# Editing an antibody against a Saccharopolyspora zinc finger protein

The target is a zinc finger protein from Saccharopolyspora.

Target sequence (residues cited without a prefix): MRETVYWLVGPGAKVRHAVEFAPGTFPGGQLLPTVCHRWIKVPFAGRGAAIDAITDRCHDCTDSVRPHQPCEVTWNA

Starting antibody Fv (H: heavy, L: light, each numbered sequentially): VH: EVQLVESGGGLVQPGGSLRLSCAASGFTLSDYGIHWVRQAPGKGLEWVAGIQLIMSWIYYADSVKGRFTISADTSKNTAYLQMNSLRAEDTAVYYCARTLYFPDNYFAYWGQGTLVTVSS VL: DIQMTQSPSSLSASVGDRVTITCRASQFVYDDDLAWYQQKPGKAPKLLIYGADNLQSGVPSRFSGSGSGTDFTLTISSLQPEDFATYYCQQFRSKRWTFGQGTKVEIK

Co-folded model of the target and the binder:
């Protein structure tokens, strides 16, 4: 079974990481494991333009998701 | 107080086996990552293996993959390193280490180490 | 695998000296994946710096970390007698933890 990945940036991060949890599953501040085996916080609501401006994706996450070809959706808080 | 106590080291012949234990106190083992790091006499640090139970992630250095097995027993709050097919280059002090806040990547708490000597 | 190369491998310094140790990665390393450790003879390593520039609790403020990408630096602003030790950088990327070879700081 393929898991859909969602690209999110934690507070203070410079790149987006892929997680296997849909938007709205967890509240802001919750730690989630990424596909590259890091831990990031769900961003809090209202963090708007600064988070949206971060579009670069983690290379390790990108390499990890390619073999599965999931339907990808960018997760914004 | 967070403590880690390694045991099970000793002298063993090449091709032999040992099981190291890392007894944890002051925290719940399953909330953190536990790693084994070794240091050959007079040499630097070398990461060996890691386990975290939240996601059931297990990792091995290439030098030990297929020979060593990391595991944990949550009822005893203890992690283990089963070492098989030992070689002379496995001679080292073996430390267990716990991650800083969650299964992060920093080794914040360390045991005293246990010496493994692989010699004919 | 990512190799971490420390410079220098050893140095001699006097109490009060400013000491700089560098760590170079063979590939890009995220700041969040970089740490520094201190080890004294016969003792286990001690975490000094996590996330490239965050001081671990209980570590004196004379220690600092900086850098990003492939080049990272540990600085001791005024060396104290208890700082004579071996220092290691460490990275995590691609599910592998790699230490530098270490830098031994000795009394001059």
């Amino acid at each position: 079974m393929r898991e859909t990945v969602y690209w999110l940036v934690g507070p203070g991060a410079k790149v987006r990481h892929a997680v296997e949890f849909a938007p709205g599953t967890f509240p802001g501040g919750q730690l989630l494991p990424t596909v590259c085996h890091r831990w990031i916080k769900v961003p809090f609501a209202g963090r708007g333009a600064a988070i949206d401006a971060i579009t670069d994706r983690c290379h390790d996450c990108t390499d990890s998701v390619r073999p599965h070809q999931p339907c990808e959706v960018t997760w914004n808080a | 107080e967070v403590q880690l106590v390694e045991s099970g080291g000793g002298l063993v012949q090449p091709g032999g086996s040992l099981r190291l234990s890392c007894a944890a106190s002051g925290f719940t083992l399953s909330d953190y990552g536990i790693h084994w790091v070794r240091q050959a006499p007079g040499k630097g640090l070398e990461w060996v293996a890691g386990i975290q139970l939240i996601m059931s992630w297990i990792y091995y250095a290439d030098s030990v993959k297929g020979r060593f097995t990391i595991s944990a027993d949550t009822s005893k709050n203890t992690a283990y390193l089963q070492m098989n097919s030992l070689r002379a280059e496995d001679t080292a002090v073996y430390y267990c280490a716990r991650t800083l806040y969650f299964p992060d990547n920093y080794f914040a708490y360390w045991g005293q180490g246990t010496l493994v000597t692989v010699s004919s | 695998d990512i190799q971490m190369t420390q410079s220098p491998s050893s140095l001699s310094a006097s109490v009060g000296d400013r000491v700089t140790i560098t760590c170079r990665a063979s590939q890009f390393v995220y700041d969040d994946d970089l740490a520094w450790y201190q080890q004294k003879p016969g003792k286990a390593p001690k975490l000094l710096i996590y996330g490239a520039d965050n001081l671990q609790s209980g570590v004196p403020s004379r220690f600092s970390g900086s850098g990003s990408g492939t080049d990272f630096t540990l600085t001791i602003s005024s060396l104290q007698p208890e700082d004579f030790a071996t220092y290691y950088c460490q990275q995590f990327r691609s599910k592998r933890w790699t230490f530098g070879q270490g830098t031994k700081v000795e009394i001059k």

All structures and outcomes here are computed predictions, untested by experiment.

## H:P103L, L:Y30L and L:F92L

What happens when leucine replaces one residue each in CDR-H3, CDR-L1 and CDR-L3?

Result: The mutant scores far below the starting design, which remains the template. Originally, H:Pro103 packs against Trp39 and hydrogen-bonds to it through the backbone. L:Tyr30 lies against Val15, Arg38 and Cys58 and bonds to the His59 backbone, while L:Phe92 rests on Arg38. The mutant has no reliable pose, and no single leucine can be blamed.

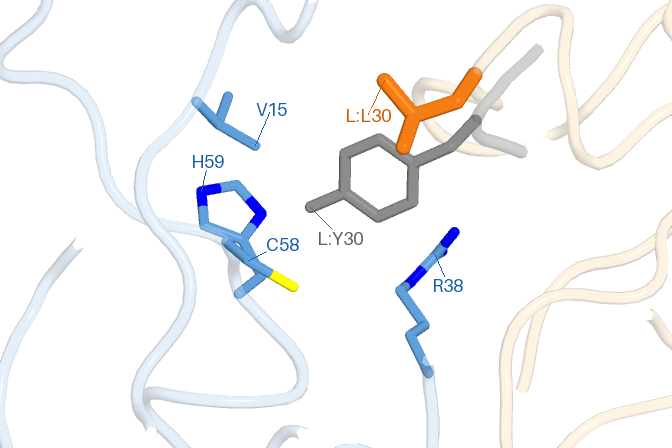
L:Y30L beside Val15, Arg38, Cys58 and His59, with the old side chain gray, the new one orange and target residues blue. The close-ups each come from a single predicted structure, whose polar contacts are dashed; the description keeps to bonds found in a majority of the models.

## H:I54M

How does methionine compare with isoleucine in CDR-H2?

Result: This edit is predicted to destabilize the complex. H:Ile54 packs against Trp39, but with methionine the binder's placement becomes uncertain. A branched side chain may fit here better than a longer, more flexible one.

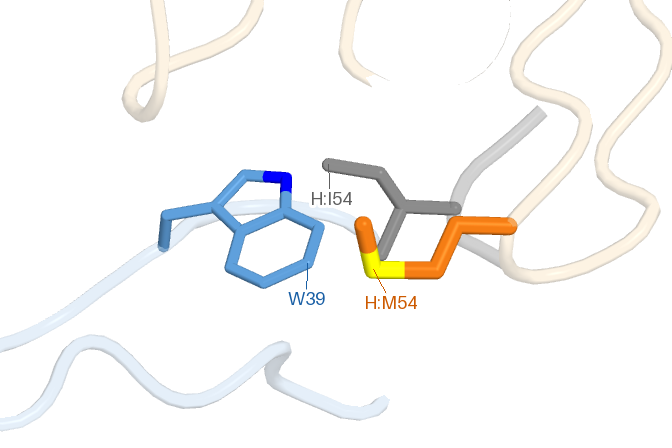
H:I54M next to Trp39.

## H:Y59S

What does exchanging a CDR-H2 tyrosine for serine do?

Result: The mutant falls far below the template. H:Tyr59 both packs against His37 and hydrogen-bonds to it, whereas the mutant has no dependable pose. Serine retains a hydroxyl but probably lacks the reach and surface for either job.

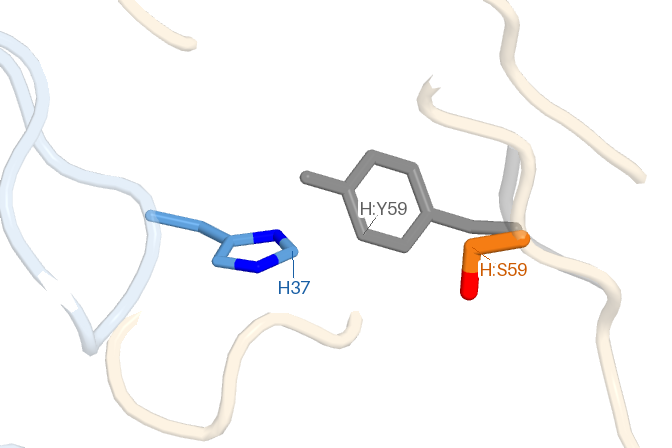
H:Y59S near His37, with the mutant overlaid on the template's pose.

## L:R93Y

What follows when a CDR-L3 arginine becomes tyrosine?

Result: The mutant scores above the template and replaces it. L:Arg93 forms a salt bridge with Asp60. Tyrosine gives that up but still packs there, and hydrogen-bonds to Asp63 on the same helix. New bonds also join the L:Phe92 backbone to Arg38 and L:Lys95 to Ser64, suggesting that the whole loop sits better.

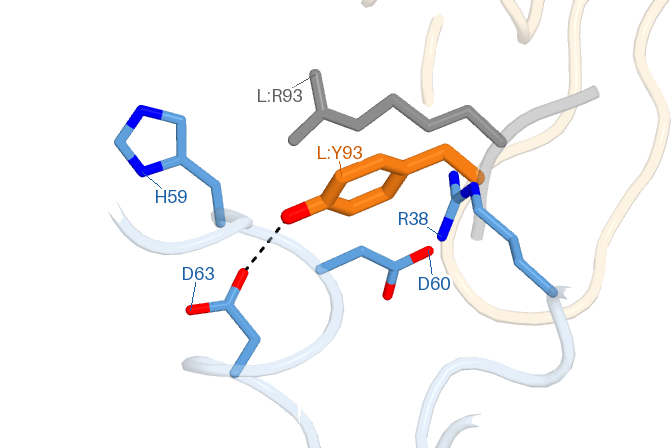
L:R93Y with Arg38, His59, Asp60 and Asp63.

## H:M55V, H:Y59I and H:N105S

How do two branched residues in CDR-H2 and a serine in CDR-H3 fare?

Result: Together they are predicted to destabilize the complex severely. In the template, H:Met55 covers Pro33 and Trp39, H:Tyr59 holds His37, and H:Asn105 only grazes His37 and Arg38. The mutant cannot be placed reliably. Losing the tyrosine could be enough, judging by H:Y59S.

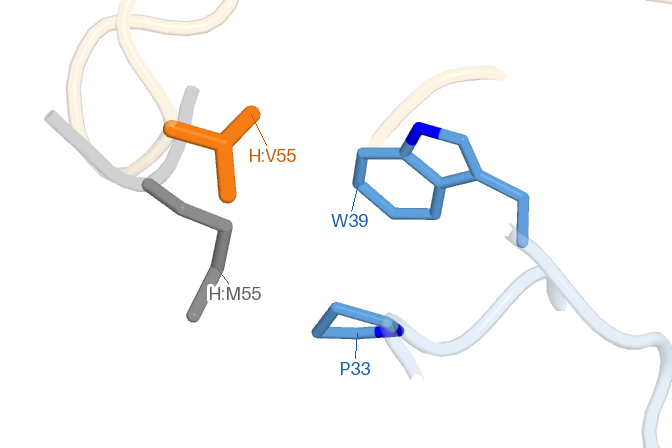
H:M55V beside Pro33 and Trp39.

## H:F102Y and L:F28L

What comes of an added hydroxyl in CDR-H3 and a leucine in CDR-L1?

Result: The pair scores above the template, and both edits carry forward. H:Tyr102 packs against Leu31 and Trp39 as phenylalanine does, and L:28 only brushes His59 with either side chain. These contacts do not explain the gain.

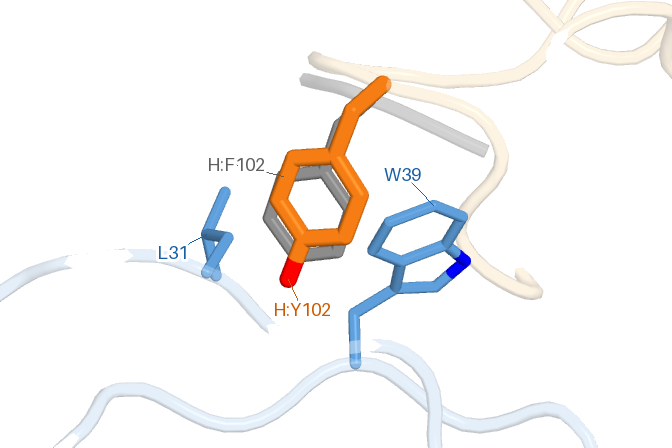
H:F102Y beside Leu31 and Trp39.

## H:I54S, L:D33S and L:Y93M

What if serines enter CDR-H2 and CDR-L1, and methionine enters CDR-L3?

Result: A large destabilization is predicted. H:Ser54 loses isoleucine's by now faint contact with Trp39. L:Ser33 offers Arg38 a hydrogen bond in place of aspartate's packing and salt bridge. L:Met93 skims Arg38 and Asp60 without bonding to Asp63, and L:Phe92 leaves His37. New links from L:Asp32 to Arg38 and L:Ser94 to Asp60 apparently cannot compensate.

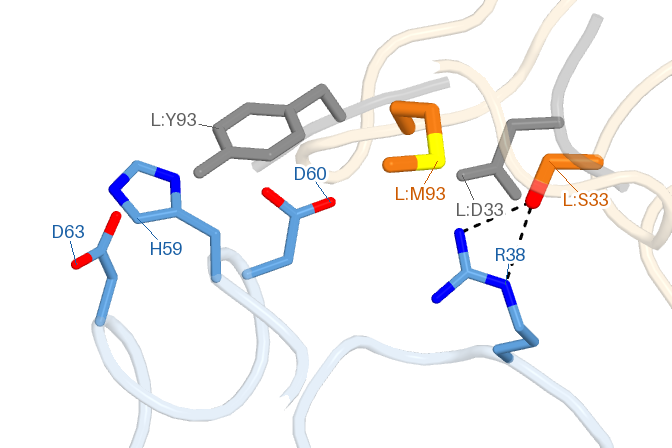
L:Y93M and L:D33S with Arg38, His59, Asp60 and Asp63.

## H:W57G, L:L28F and L:D31E

How does a CDR-H2 glycine fare alongside a restored phenylalanine and a longer acid in CDR-L1?

Result: This mutant scores far below the template. Beforehand, H:Trp57 spans Pro33 and His37, L:Leu28 grazes His59, and L:Asp31 forms a salt bridge with Lys14. Afterward, no trustworthy pose emerges. Removing the tryptophan ring is a plausible cause, though it is not isolated here.

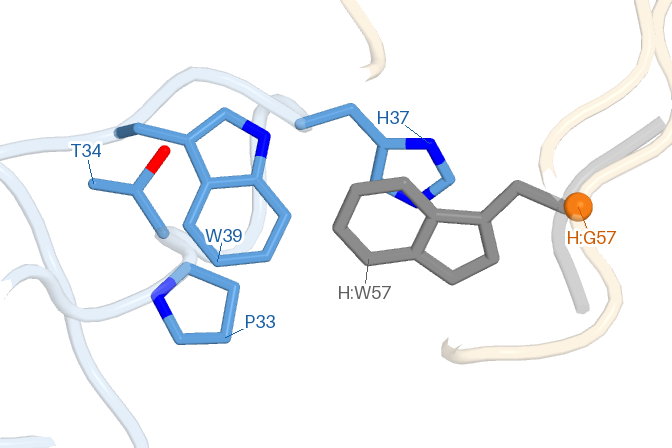
H:W57G near Pro33, Thr34, His37 and Trp39, with the mutant overlaid on the template's pose.

## L:D31N and L:F92M

What is the effect of a neutral amide in CDR-L1 and methionine in CDR-L3?

Result: The edits are predicted to destabilize the complex. Uncharged L:Asn31 loses the Lys14 salt bridge and finds no steady partner. L:Met92 keeps phenylalanine's packing and backbone bond with Arg38, but not its contact with His37. Either loss could matter.

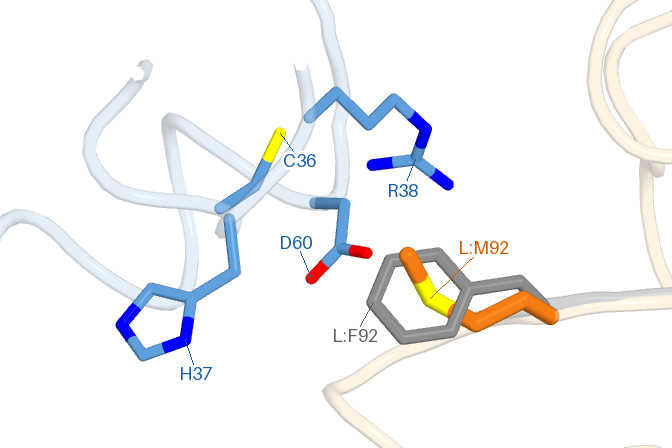
L:F92M with Cys36, His37, Arg38 and Asp60.

## H:L100Q, H:P103W and L:Y30W

What happens with glutamine and tryptophan in CDR-H3, plus tryptophan in CDR-L1?

Result: Predicted to stabilize the complex, all three edits join the template. H:Trp103 gives up proline's backbone bond to Trp39 but packs against both Trp39 and Leu31. L:Trp30 keeps tyrosine's Val15 contact, leaves Cys58, and both packs against and bonds to His59. H:Trp57 now reaches Trp39 too, while neither residue at H:100 steadily touches the target. Broader aromatic packing may explain the gain, but no edit can be credited alone.

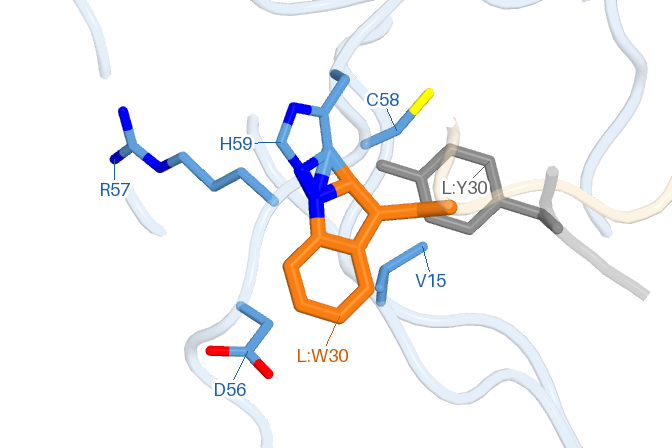
L:Y30W with Val15, Asp56, Arg57, Cys58 and His59.

## H:W103E, L:W30N and L:F92H

How do polar residues compare with three aromatics in CDR-H3, CDR-L1 and CDR-L3?

Result: The mutant lands far below the template. H:Glu103 loses Leu31 and Trp39, whose nonpolar surfaces probably suit a charge poorly. L:Asn30 packs against Cys58 instead of Val15 and His59, and L:Lys95 loses Ser64. Added hydrogen bonds from L:His92 to Arg38 and L:Tyr93 to the His59 backbone seem too little in return.

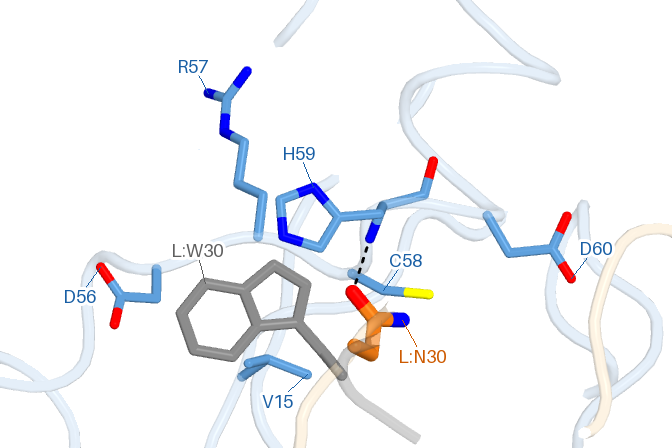
L:W30N with Val15, Asp56, Arg57, Cys58, His59 and Asp60.

## H:W57I and L:W30Q

What if tryptophans in CDR-H2 and CDR-L1 become isoleucine and glutamine?

Result: The complex is predicted to be much less stable. H:Trp57 packs against Pro33, His37 and Trp39 and bonds to His37, whereas isoleucine retains only the His37 packing. L:Gln30 bonds to the His59 backbone, but its packing shifts from Val15 and His59 to Arg38 and Cys58. H:Ile54 regains Trp39 as H:Tyr102 loses Leu31. The smaller side chains seem to cover this surface less well.

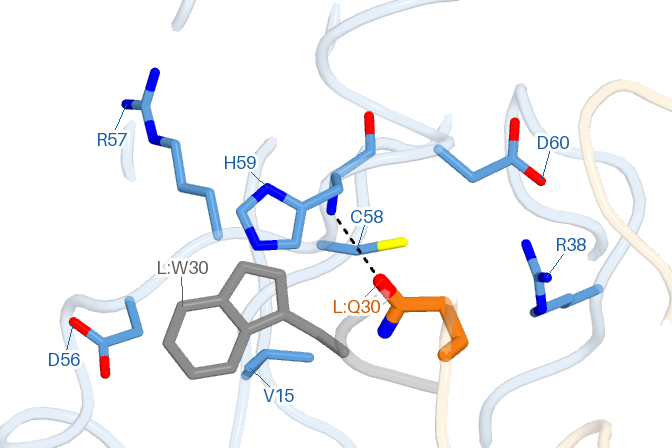
L:W30Q with Val15, Arg38, Cys58, His59 and neighboring residues.

## H:Y59F, L:Y93L and L:S94M

What does replacing three hydroxyl-bearing residues in CDR-H2 and CDR-L3 do?

Result: The score drops far below the template's. H:Phe59 and L:Leu93 still pack against His37 and Asp60, respectively, but lose the tyrosines' hydrogen bonds to His37 and Asp63. L:Met94 keeps serine's backbone bond to Asp60. H:Ile54 gains Trp39, while L:Trp30 stops packing on His59 and L:Lys95 loses Ser64. The pattern suggests that the tyrosine hydroxyls matter.

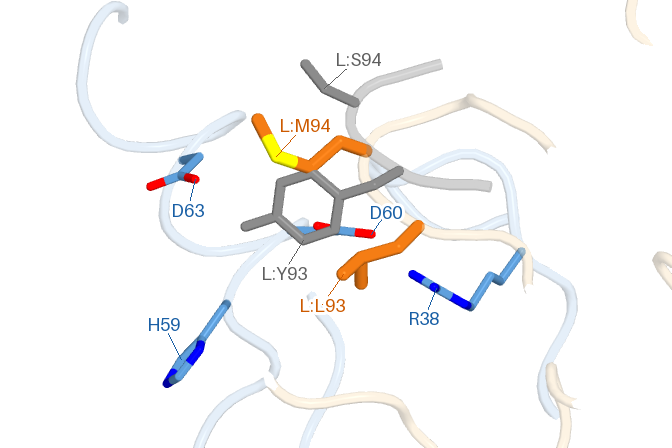
L:Y93L and L:S94M with Arg38, His59, Asp60 and Asp63.

## H:Y59H, H:Y102H and L:Y93F

How do other rings compare with the tyrosines in CDR-H2, CDR-H3 and CDR-L3?

Result: These edits are predicted to destabilize the complex greatly. The template's tyrosines engage His37 (H:59), Leu31 and Trp39 (H:102), and Asp60 and Asp63 (L:93). The mutant's pose is unreliable. Histidine's shorter reach and phenylalanine's missing hydroxyl may each contribute.

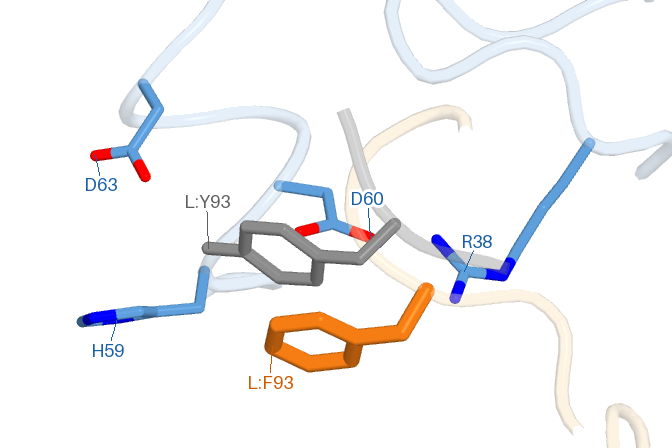
L:Y93F with Arg38, His59, Asp60 and Asp63.

## H:Y59I, H:Y102F and L:D33N

What follows from isoleucine in CDR-H2, phenylalanine back in CDR-H3 and asparagine in CDR-L1?

Result: The mutant scores well below the template, a large drop, and has no convincing pose. Isoleucine cannot make H:Tyr59's hydrogen bond to His37, nor asparagine L:Asp33's salt bridge with Arg38. These are likelier causes than H:Phe102, which packs against Leu31 and Trp39 in earlier templates.

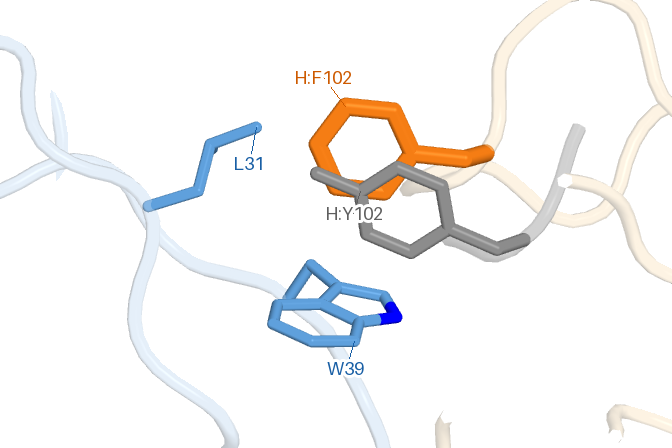
H:Y102F beside Leu31 and Trp39.

## H:W57N

What does asparagine do in place of the CDR-H2 tryptophan?

Result: This edit alone is predicted to destabilize the complex sharply. Tryptophan's packing on Pro33, His37 and Trp39 and its bond to His37 dwindle to a glancing contact with His37, although H:Ile54 regains Trp39. As the glycine and isoleucine mutants also suggest, the broad ring appears important.

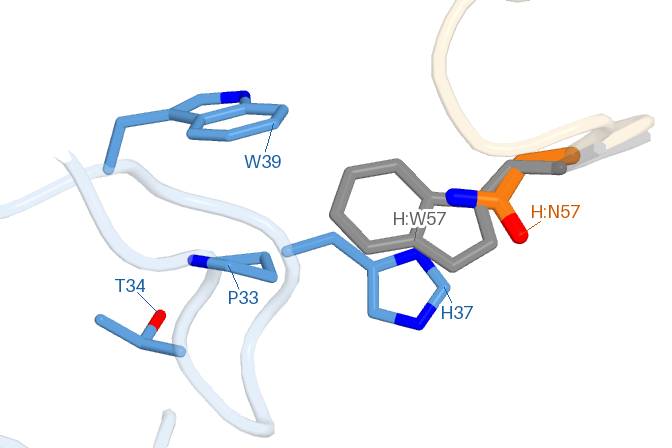
H:W57N with Pro33, Thr34, His37 and Trp39.

## What does this target want from a binder?

The best design carries H:L100Q, H:F102Y, H:P103W, L:F28L, L:Y30W and L:R93Y. It scores far above the start, with a confidently predicted interface.

Final sequence: VH: EVQLVESGGGLVQPGGSLRLSCAASGFTLSDYGIHWVRQAPGKGLEWVAGIQLIMSWIYYADSVKGRFTISADTSKNTAYLQMNSLRAEDTAVYYCARTQYYWDNYFAYWGQGTLVTVSS VL: DIQMTQSPSSLSASVGDRVTITCRASQLVWDDDLAWYQQKPGKAPKLLIYGADNLQSGVPSRFSGSGSGTDFTLTISSLQPEDFATYYCQQFYSKRWTFGQGTKVEIK

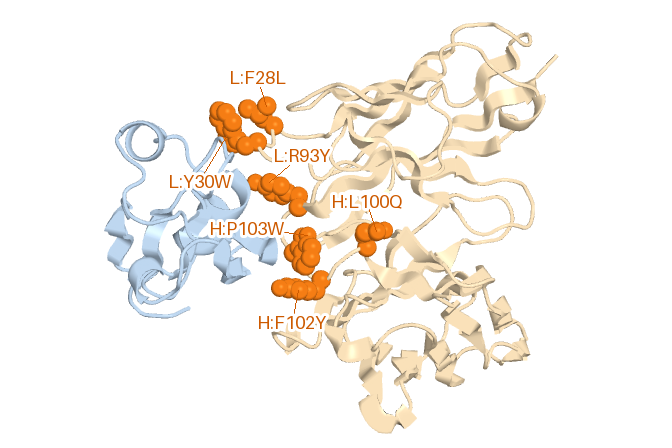
The final complex, with the target pale blue, the binder pale orange and side chains that differ from the start as orange spheres.

The predictions favor large, mostly aromatic side chains over the exposed strand residues. H:Tyr102 and H:Trp103 cover Leu31 and Trp39, while H:Met55 and H:Trp57 cover Pro33 and Trp39. His37 suits rings that both pack and hydrogen-bond, namely H:Trp57 and H:Tyr59.

On the light chain, they favor acids at L:31 and L:33, both now paired with Arg38, and L:Phe92 packed against that arginine. L:Trp30 spans Val15 and His59. Along the helix, tyrosine is preferred to arginine at L:93, resting on Asp60 and bonding to Asp63, while the L:Ser94 backbone bonds to Asp60 and L:Lys95 to Ser64.

The predictions argue most directly against shrinking H:Trp57 or H:Tyr59. Combined edits also caution against removing the hydroxyls at H:59 and L:93, neutralizing the two aspartates, or putting smaller polar residues at H:103 and L:30.